Student: Here is the target, a CBM6 domain-containing protein from Streptosporangiales: MGAVPVVGEATAAPEGYVFAYQGSPTWVLVTMTAARRPDAYEVDLTTRDGRKVKLGNMTVQDGRGTWGATIPVAVHDILVLRFHTPGRDLLARFS

And here is the starting nanobody: EVQLVESGGGLVQPGGSLRLSCAASGYTSGIFFMGWYRQAPGKGREFVAAIMWNGGTFYADSVKGRFTISRDNSKNTVYLQMNSLRAEDTAVYYCAAILGRNFSKEYWGQGTQVTVSS

A model of the two together, with the target as the first chain:
Amino acid sequence: MGAVPVVGEATAAPEGYVFAYQGSPTWVLVTMTAARRPDAYEVDLTTRDGRKVKLGNMTVQDGRGTWGATIPVAVHDILVLRFHTPGRDLLARFS
Amino acid sequence: EVQLVESGGGLVQPGGSLRLSCAASGYTSGIFFMGWYRQAPGKGREFVAAIMWNGGTFYADSVKGRFTISRDNSKNTVYLQMNSLRAEDTAVYYCAAILGRNFSKEYWGQGTQVTVSS
């Protein structure tokens, strides 16, 4: 299982990584290593069949932080995690 | 107080092998997630490999098949076996850990240099 990079829609430079672990429940762990402002994100997940699931709010300090959530979907059903901030979104696209 | 200590870095020829260690101390709950990141001069830190409390592993595409992360019986030490090393693997390798279920706290080691040069 590979790490999924978190990137801005307008840039390809990774600001962090998403790790998804299949279990009961499935876990999603996010590590931000080079996040730009703003420091607060609303996180959701879109499934491959188009359902959107709100996962919660993530904050970082000094461009770094970790955050986790359980999700009610299998890893293979995850299409994308979106991190909403004022002015821009970040994405982690699962293949 | 939690401390992470990396060791095992050094100079190696292309195609060679190194084994990095990261020992965590000052915590009793065990390792929830421990990973290796690397940073080459002028570049950001990039993910290399990680292992979770249940033994699940993650690898960057660039190292998959060449690097293996593992954990010893103590669960407070992880290893990164690096095989088939290439010049582009040259970097300072940092260990990072999330201990217990405190997702808002990530601990970092001081780093160990790996240099792959002919």
């Amino acid at each position: 299982m590979g790490a999924v990079p978190v990137v801005g829609e307008a840039t390809a430079a990774p600001e962090g990584y998403v790790f998804a672990y299949q279990g009961s429940p499935t876990w999603v762990l996010v590590t931000m290593t080079a996040a730009r402002r703003p420091d607060a994100y609303e996180v959701d997940l879109t499934t491959r069949d188009g359902r959107k699931v709100k996962l919660g709010n993530m904050t970082v300090q000094d461009g770094r932080g970790t955050w986790g959530a359980t999700i009610p979907v299998a890893v293979h059903d995850i299409l994308v995690l979106r991190f909403h901030t004022p002015g821009r979104d970040l994405l982690a696209r699962f293949s | 107080e939690v401390q992470l200590v990396e060791s095992g870095g050094g100079l190696v020829q292309p195609g060679g092998s190194l084994r990095l260690s990261c020992a965590a101390s000052g915590y009793t709950s065990g390792i929830f997630f421990m990973g290796w990141y690397r940073q080459a001069p002028g570049k950001g830190r990039e993910f290399v490999a990680a292992i979770m409390w249940n033994g699940g592993t993650f690898y960057a595409d660039s190292v998959k098949g060449r690097f293996t992360i593992s954990r010893d019986n103590s669960k407070n030490t992880v290893y990164l076996q690096m095989n088939s090393l290439r010049a582009e693997d040259t970097a300072v390798y940092y260990c990072a850990a999330i201990l217990g279920r405190n997702f808002s706290k990530e601990y970092w080691g001081q780093g160990t240099q790996v240099t792959v040069s002919s």

How does it sit?

Tutor: It lies across the target's strands. Numbering each chain sequentially, binder Phe33 touches target Phe19 and Leu29, CDR2 covers target Tyr21, Trp27 and the N-terminus, and CDR3 lies along target Thr66 to Gly68. Framework Tyr37 and Phe47 meet target Tyr17. All structures and outcomes here are computed, with no laboratory measurement. Each round alters the reference, the best design so far.

Student: The first round is Asn54Tyr/Thr57Ser, in CDR2. Asn54 hydrogen-bonds to target Tyr21, while Thr57 grazes target Met1. What happens?

Tutor: The pair scores below the reference, and its placement is uncertain. Tyrosine may be too bulky, but the swaps cannot be separated here.

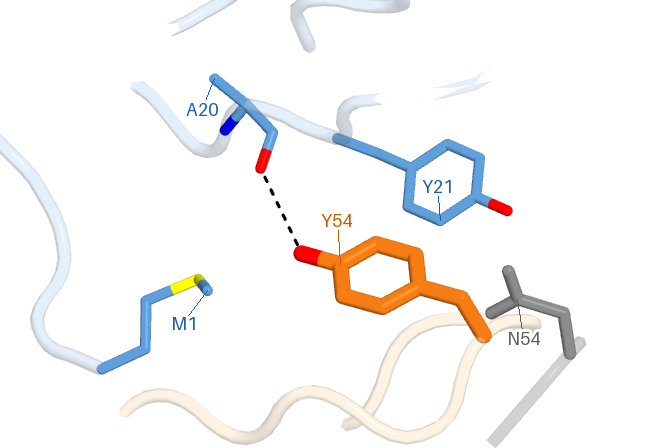
Asn54Tyr near target Met1, Ala20 and Tyr21, with the old side chain gray, the new one orange and the target blue. In every panel, a dashed line is a polar contact in that particular model; the text follows the consensus of the predictions, so the two can differ.

Student: What about Phe33Arg, replacing the CDR1 ring against target Phe19 and Leu29?

Tutor: It is predicted to impair binding. No reliable complex emerges; a charge probably suits that greasy patch poorly.

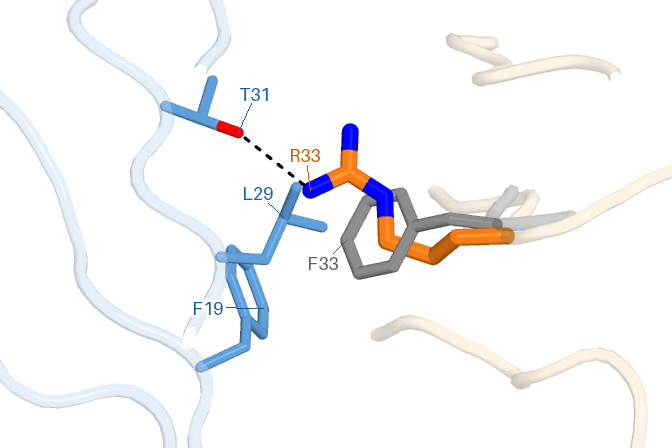
Phe33Arg with target Phe19, Leu29 and Thr31.

Student: And Phe58Tyr? That CDR2 ring rests on target Met1, Phe19 and Ala20.

Tutor: It scores below the reference, without a dependable binding mode. The added hydroxyl may lack room or a polar partner.

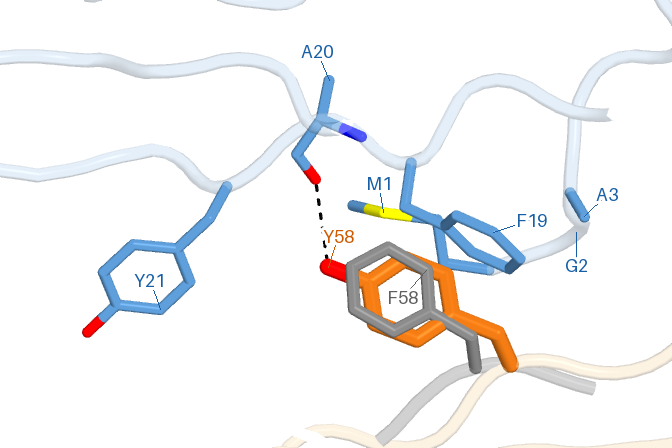
Phe58Tyr with target Met1, Phe19, Ala20 and Tyr21.

Student: Suppose Asn54Tyr comes alone, replacing the amide bonded to target Tyr21?

Tutor: That is predicted to impair binding, again with uncertain placement. So Thr57Ser is not needed for the loss, and a large ring likely fits poorly here.

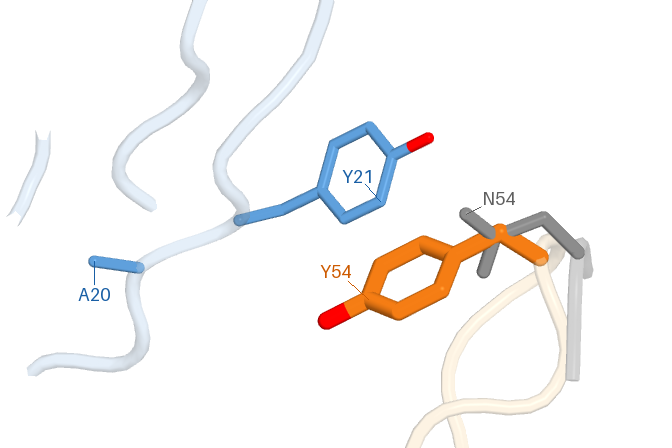
Asn54Tyr beside target Ala20 and Tyr21.

Student: Phe33Leu offers target Phe19 and Leu29 a different hydrophobic neighbour. How does it fare?

Tutor: It scores below the reference and finds no settled position. With arginine also losing, the patch seems to prefer the broad, flat ring.

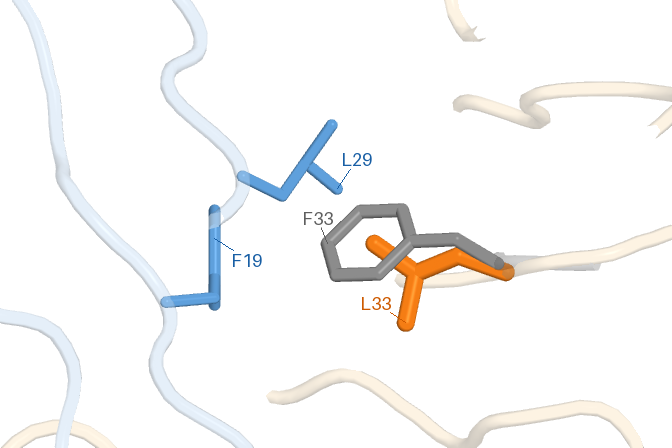
Phe33Leu against target Phe19 and Leu29.

Student: What of Asn54Asp/Tyr59Ser? Asn54 bonds to target Tyr21, and Tyr59 shares a backbone hydrogen bond with target Met1.

Tutor: This pair scores above the reference and replaces it. Asp54 still touches and bonds to Tyr21, and Ser59 keeps the backbone bond. Aspartate may accept a hydrogen bond more strongly, but these unchanged contacts do not explain the gain, and neither swap can take sole credit.

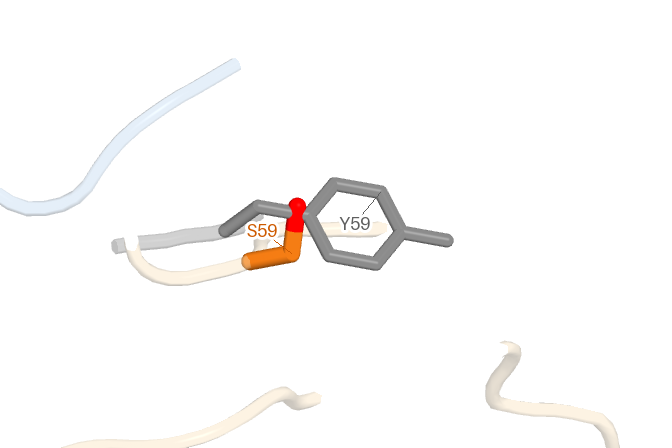
Tyr59Ser, with no target residue near enough to be drawn.

Student: From there, Met52Phe/Phe103Ile? Met52 in CDR2 touches target Tyr21, and Phe103 in CDR3 spans target Trp27, Leu29, Trp67 and Gly68.

Tutor: Together they score far below the reference, with no trustworthy docking. Crowding at one site or lost coverage at the other could be responsible.

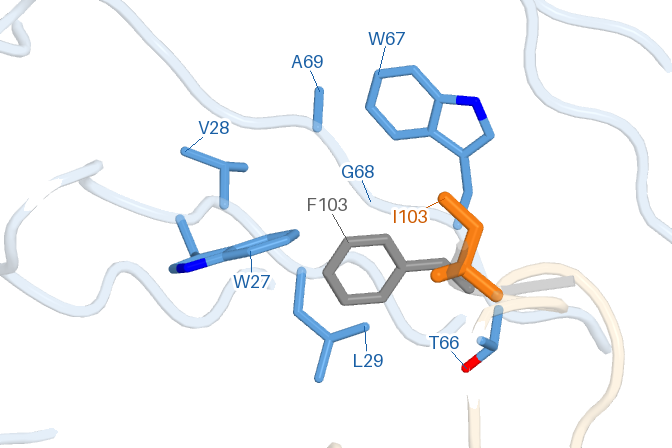
Phe103Ile near target Trp27, Leu29, Trp67 and Gly68, with the variant overlaid on the earlier design's pose.

Student: And Met52Phe by itself, beside target Tyr21?

Tutor: It is predicted to impair binding greatly, leaving the arrangement unresolved. Flexible methionine presumably fits a space that a rigid ring cannot.

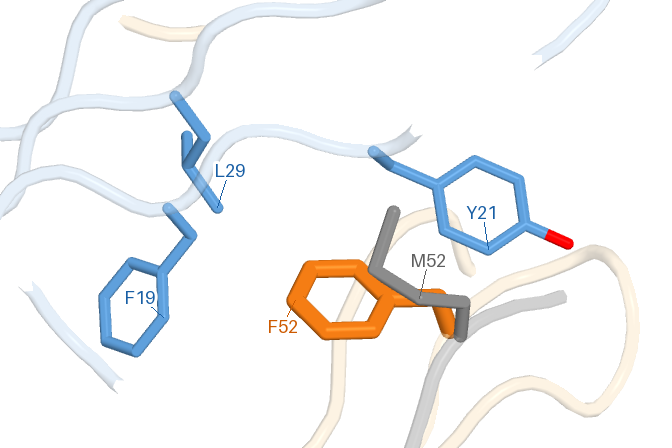
Met52Phe among target Phe19, Tyr21 and Leu29, overlaid on the earlier design's pose.

Student: How about Phe58Trp/Arg101Lys? Phe58 touches target Met1 and Phe19 through Tyr21, while Arg101 in CDR3 has no lasting partner.

Tutor: They score far below the reference, and the complex is doubtful. An oversized tryptophan is the likelier cause, though it is not isolated.

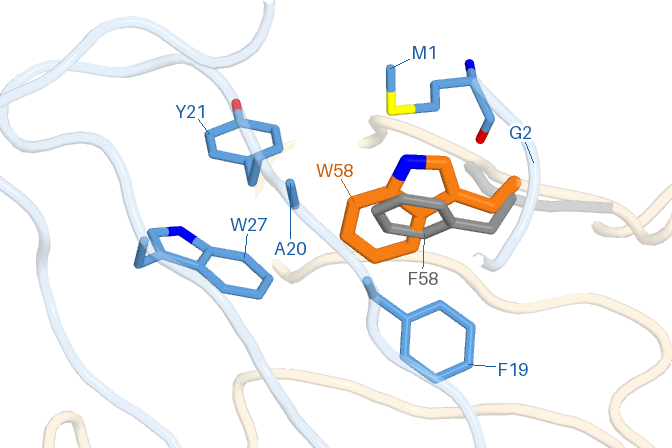
Phe58Trp with target Met1, Phe19, Ala20 and Tyr21.

Student: Phe32Leu/Asp54Ser changes a CDR1 ring on target Trp27 and the acid bonded to target Tyr21. The result?

Tutor: Binding is predicted to be much impaired, with no convincing placement. Both side chains shrink, so either might fall short of its partner.

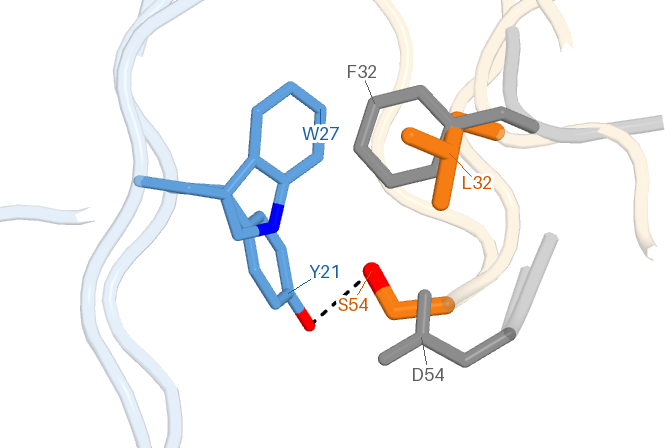
Phe32Leu and Asp54Ser with target Tyr21 and Trp27.

Student: What does Phe103Ile do alone, where the ring spans target Trp27, Leu29, Trp67 and Gly68?

Tutor: It scores below the reference. Of those neighbours, isoleucine reaches only Gly68, suggesting that the ring's breadth is needed to bridge the strands.

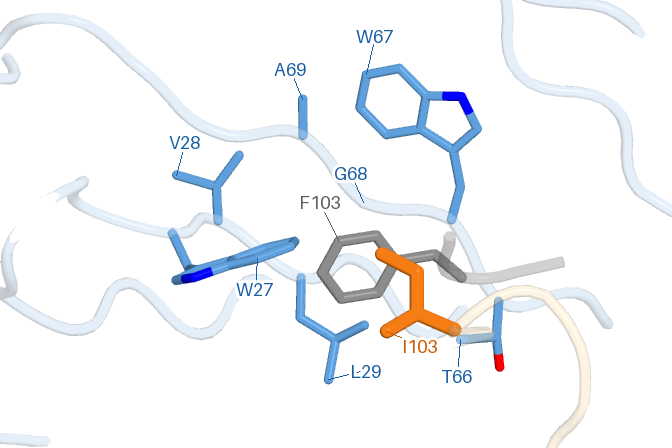
Phe103Ile with target Trp27, Leu29, Trp67 and Gly68.

Student: And Gly56Ala, at a CDR2 position that just brushes target Tyr21?

Tutor: The swap is predicted to impair binding. Alanine makes little more contact, and binder Ser59 loses its backbone bond to target Met1. The loop may need glycine's conformational freedom.

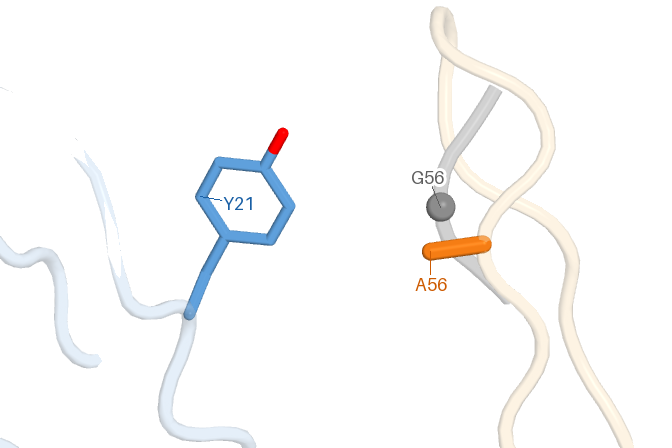
Gly56Ala beside target Tyr21.

Student: Phe33Met/Phe103Ala replaces the ring on target Phe19 and Leu29 and the one reaching target Trp27 and Trp67. What follows?

Tutor: It scores far below the reference, with no clear way of docking. Lost aromatic surface is a plausible cause, though each swap's share is unknown.

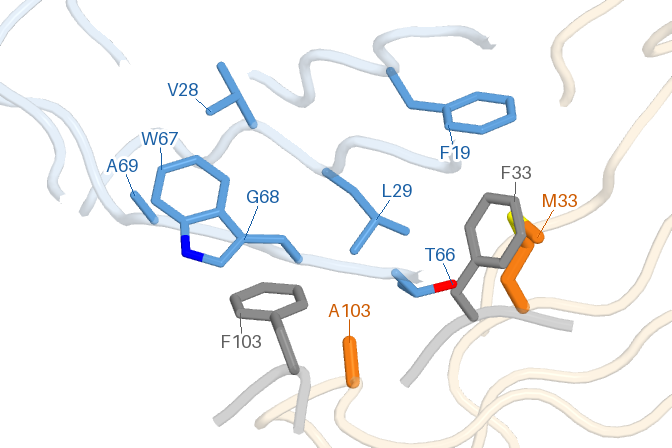
Phe33Met and Phe103Ala near target Phe19, Leu29, Trp67 and Gly68.

Student: And Phe33Pro/Phe58Gly, at two rings that both touch target Phe19?

Tutor: A large impairment of binding is predicted, and the placement is unreliable. The pair probably leaves Phe19 poorly covered and may also distort the loops.

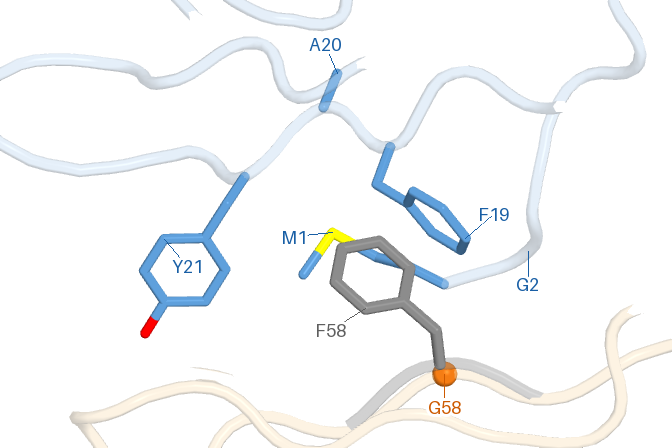
Phe58Gly near target Met1, Phe19, Ala20 and Tyr21, overlaid on the earlier design's pose.

Student: What if Gly56Phe puts a ring where glycine skims target Tyr21?

Tutor: It scores below the reference. Phe56 does lie against target Met1 and Tyr21, but binder Tyr37 loses target Tyr17, and binder Phe58 loses target Ala20. As with alanine, a side chain here seems to disturb contacts elsewhere.

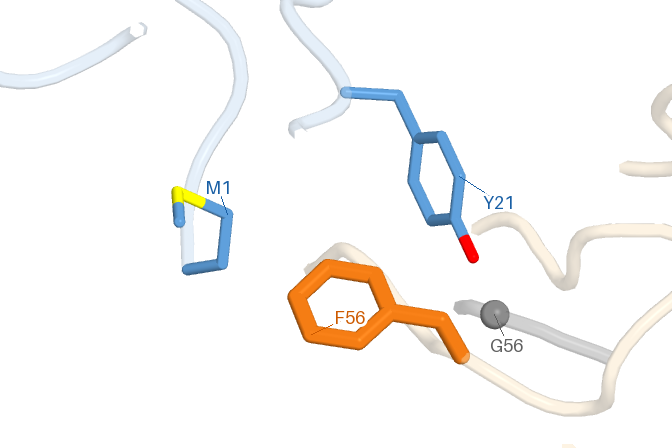
Gly56Phe with target Met1 and Tyr21.

Student: How about Glu106Asn in CDR3, where the glutamate touches and hydrogen-bonds to target Thr66?

Tutor: It scores far above the reference and is carried forward. Asn106 bonds to the backbone of target Arg64 and rests against Arg64 and Gly65. Binder Phe32 gains target Leu29 as Phe103 loses it, while binder Phe33 touches target Thr31 and Tyr37 hydrogen-bonds to it. A short amide, which can donate a hydrogen bond, may let the whole face settle better.

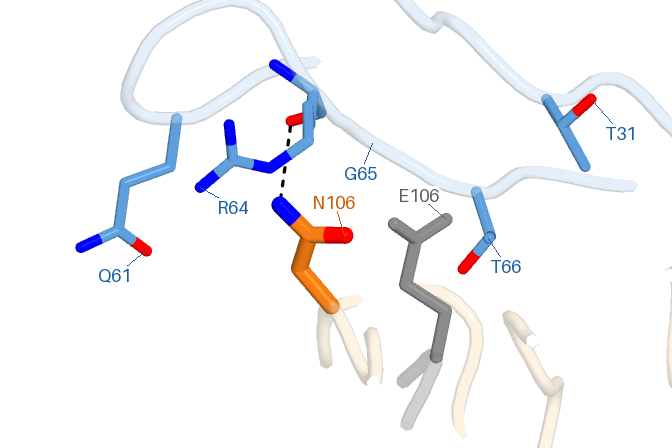
Glu106Asn with target Arg64, Gly65 and Thr66.

Student: From that design, Phe58Trp/Asn106Gln? Phe58 lies between the target's N-terminus and Phe19 through Tyr21, and Asn106 holds the backbone of target Arg64.

Tutor: The pair scores far below the reference, with no credible complex. Tryptophan also featured in an earlier loss, but the longer amide could contribute.

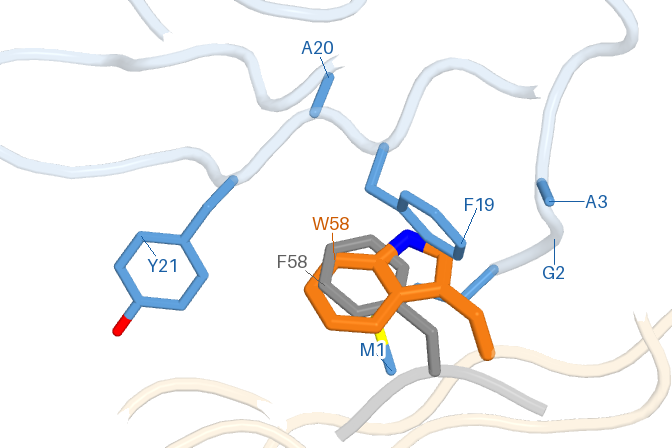
Phe58Trp near target Met1, Gly2, Phe19, Ala20 and Tyr21.

Student: Asp54Glu lengthens the acid bonded to target Tyr21. How does that go?

Tutor: It is predicted to impair binding severely, and the docking becomes uncertain. The charge is unchanged, so reach probably matters.

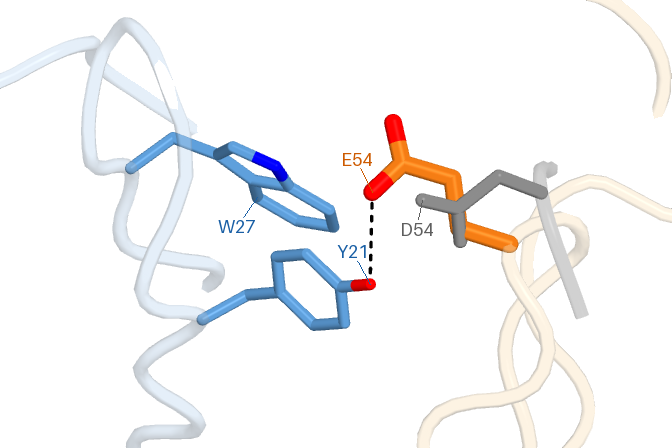
Asp54Glu with target Tyr21 and Trp27.

Student: And Phe32Trp, at the ring now touching target Trp27 and Leu29?

Tutor: It scores far below the reference and has no well-defined position. The larger ring may overfill that space.

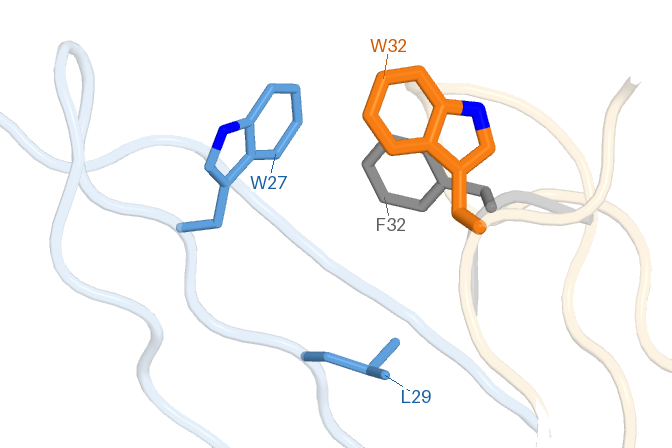
Phe32Trp against target Trp27 and Leu29.

Student: Which design comes out best overall?

Tutor: Asn54Asp/Tyr59Ser/Glu106Asn, which scores far above the start and has a confidently predicted interface. Its sequence is: EVQLVESGGGLVQPGGSLRLSCAASGYTSGIFFMGWYRQAPGKGREFVAAIMWDGGTFSADSVKGRFTISRDNSKNTVYLQMNSLRAEDTAVYYCAAILGRNFSKNYWGQGTQVTVSS

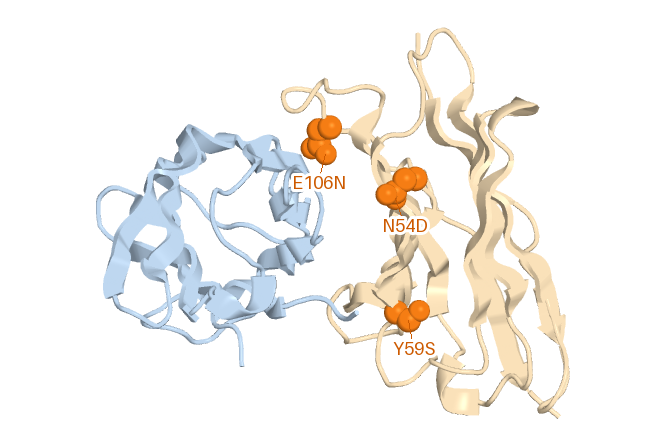
The whole final complex, with the target pale blue, the binder pale orange and side chains that differ from the start as orange spheres.

Student: So what does this target want from a binder?

Tutor: The predictions favor closely fitted hydrophobic coverage of target Phe19, Tyr21, Trp27 and Leu29, from phenylalanines at binder positions 32, 33, 58 and 103 and a flexible Met52. They favor short polar side chains nearby: Asn106 for the backbone of target Arg64, the clearest single gain, and Asp54 for target Tyr21, supported only alongside Ser59. Glycine is preferred at 56. Framework Tyr37 and Phe47 also hold target Tyr17, though neither is varied.

They disfavor charge at 33, smaller aliphatic side chains at 33 or 103, a hydroxyl on Phe58, and added bulk or length at 32, 52, 54 or 56.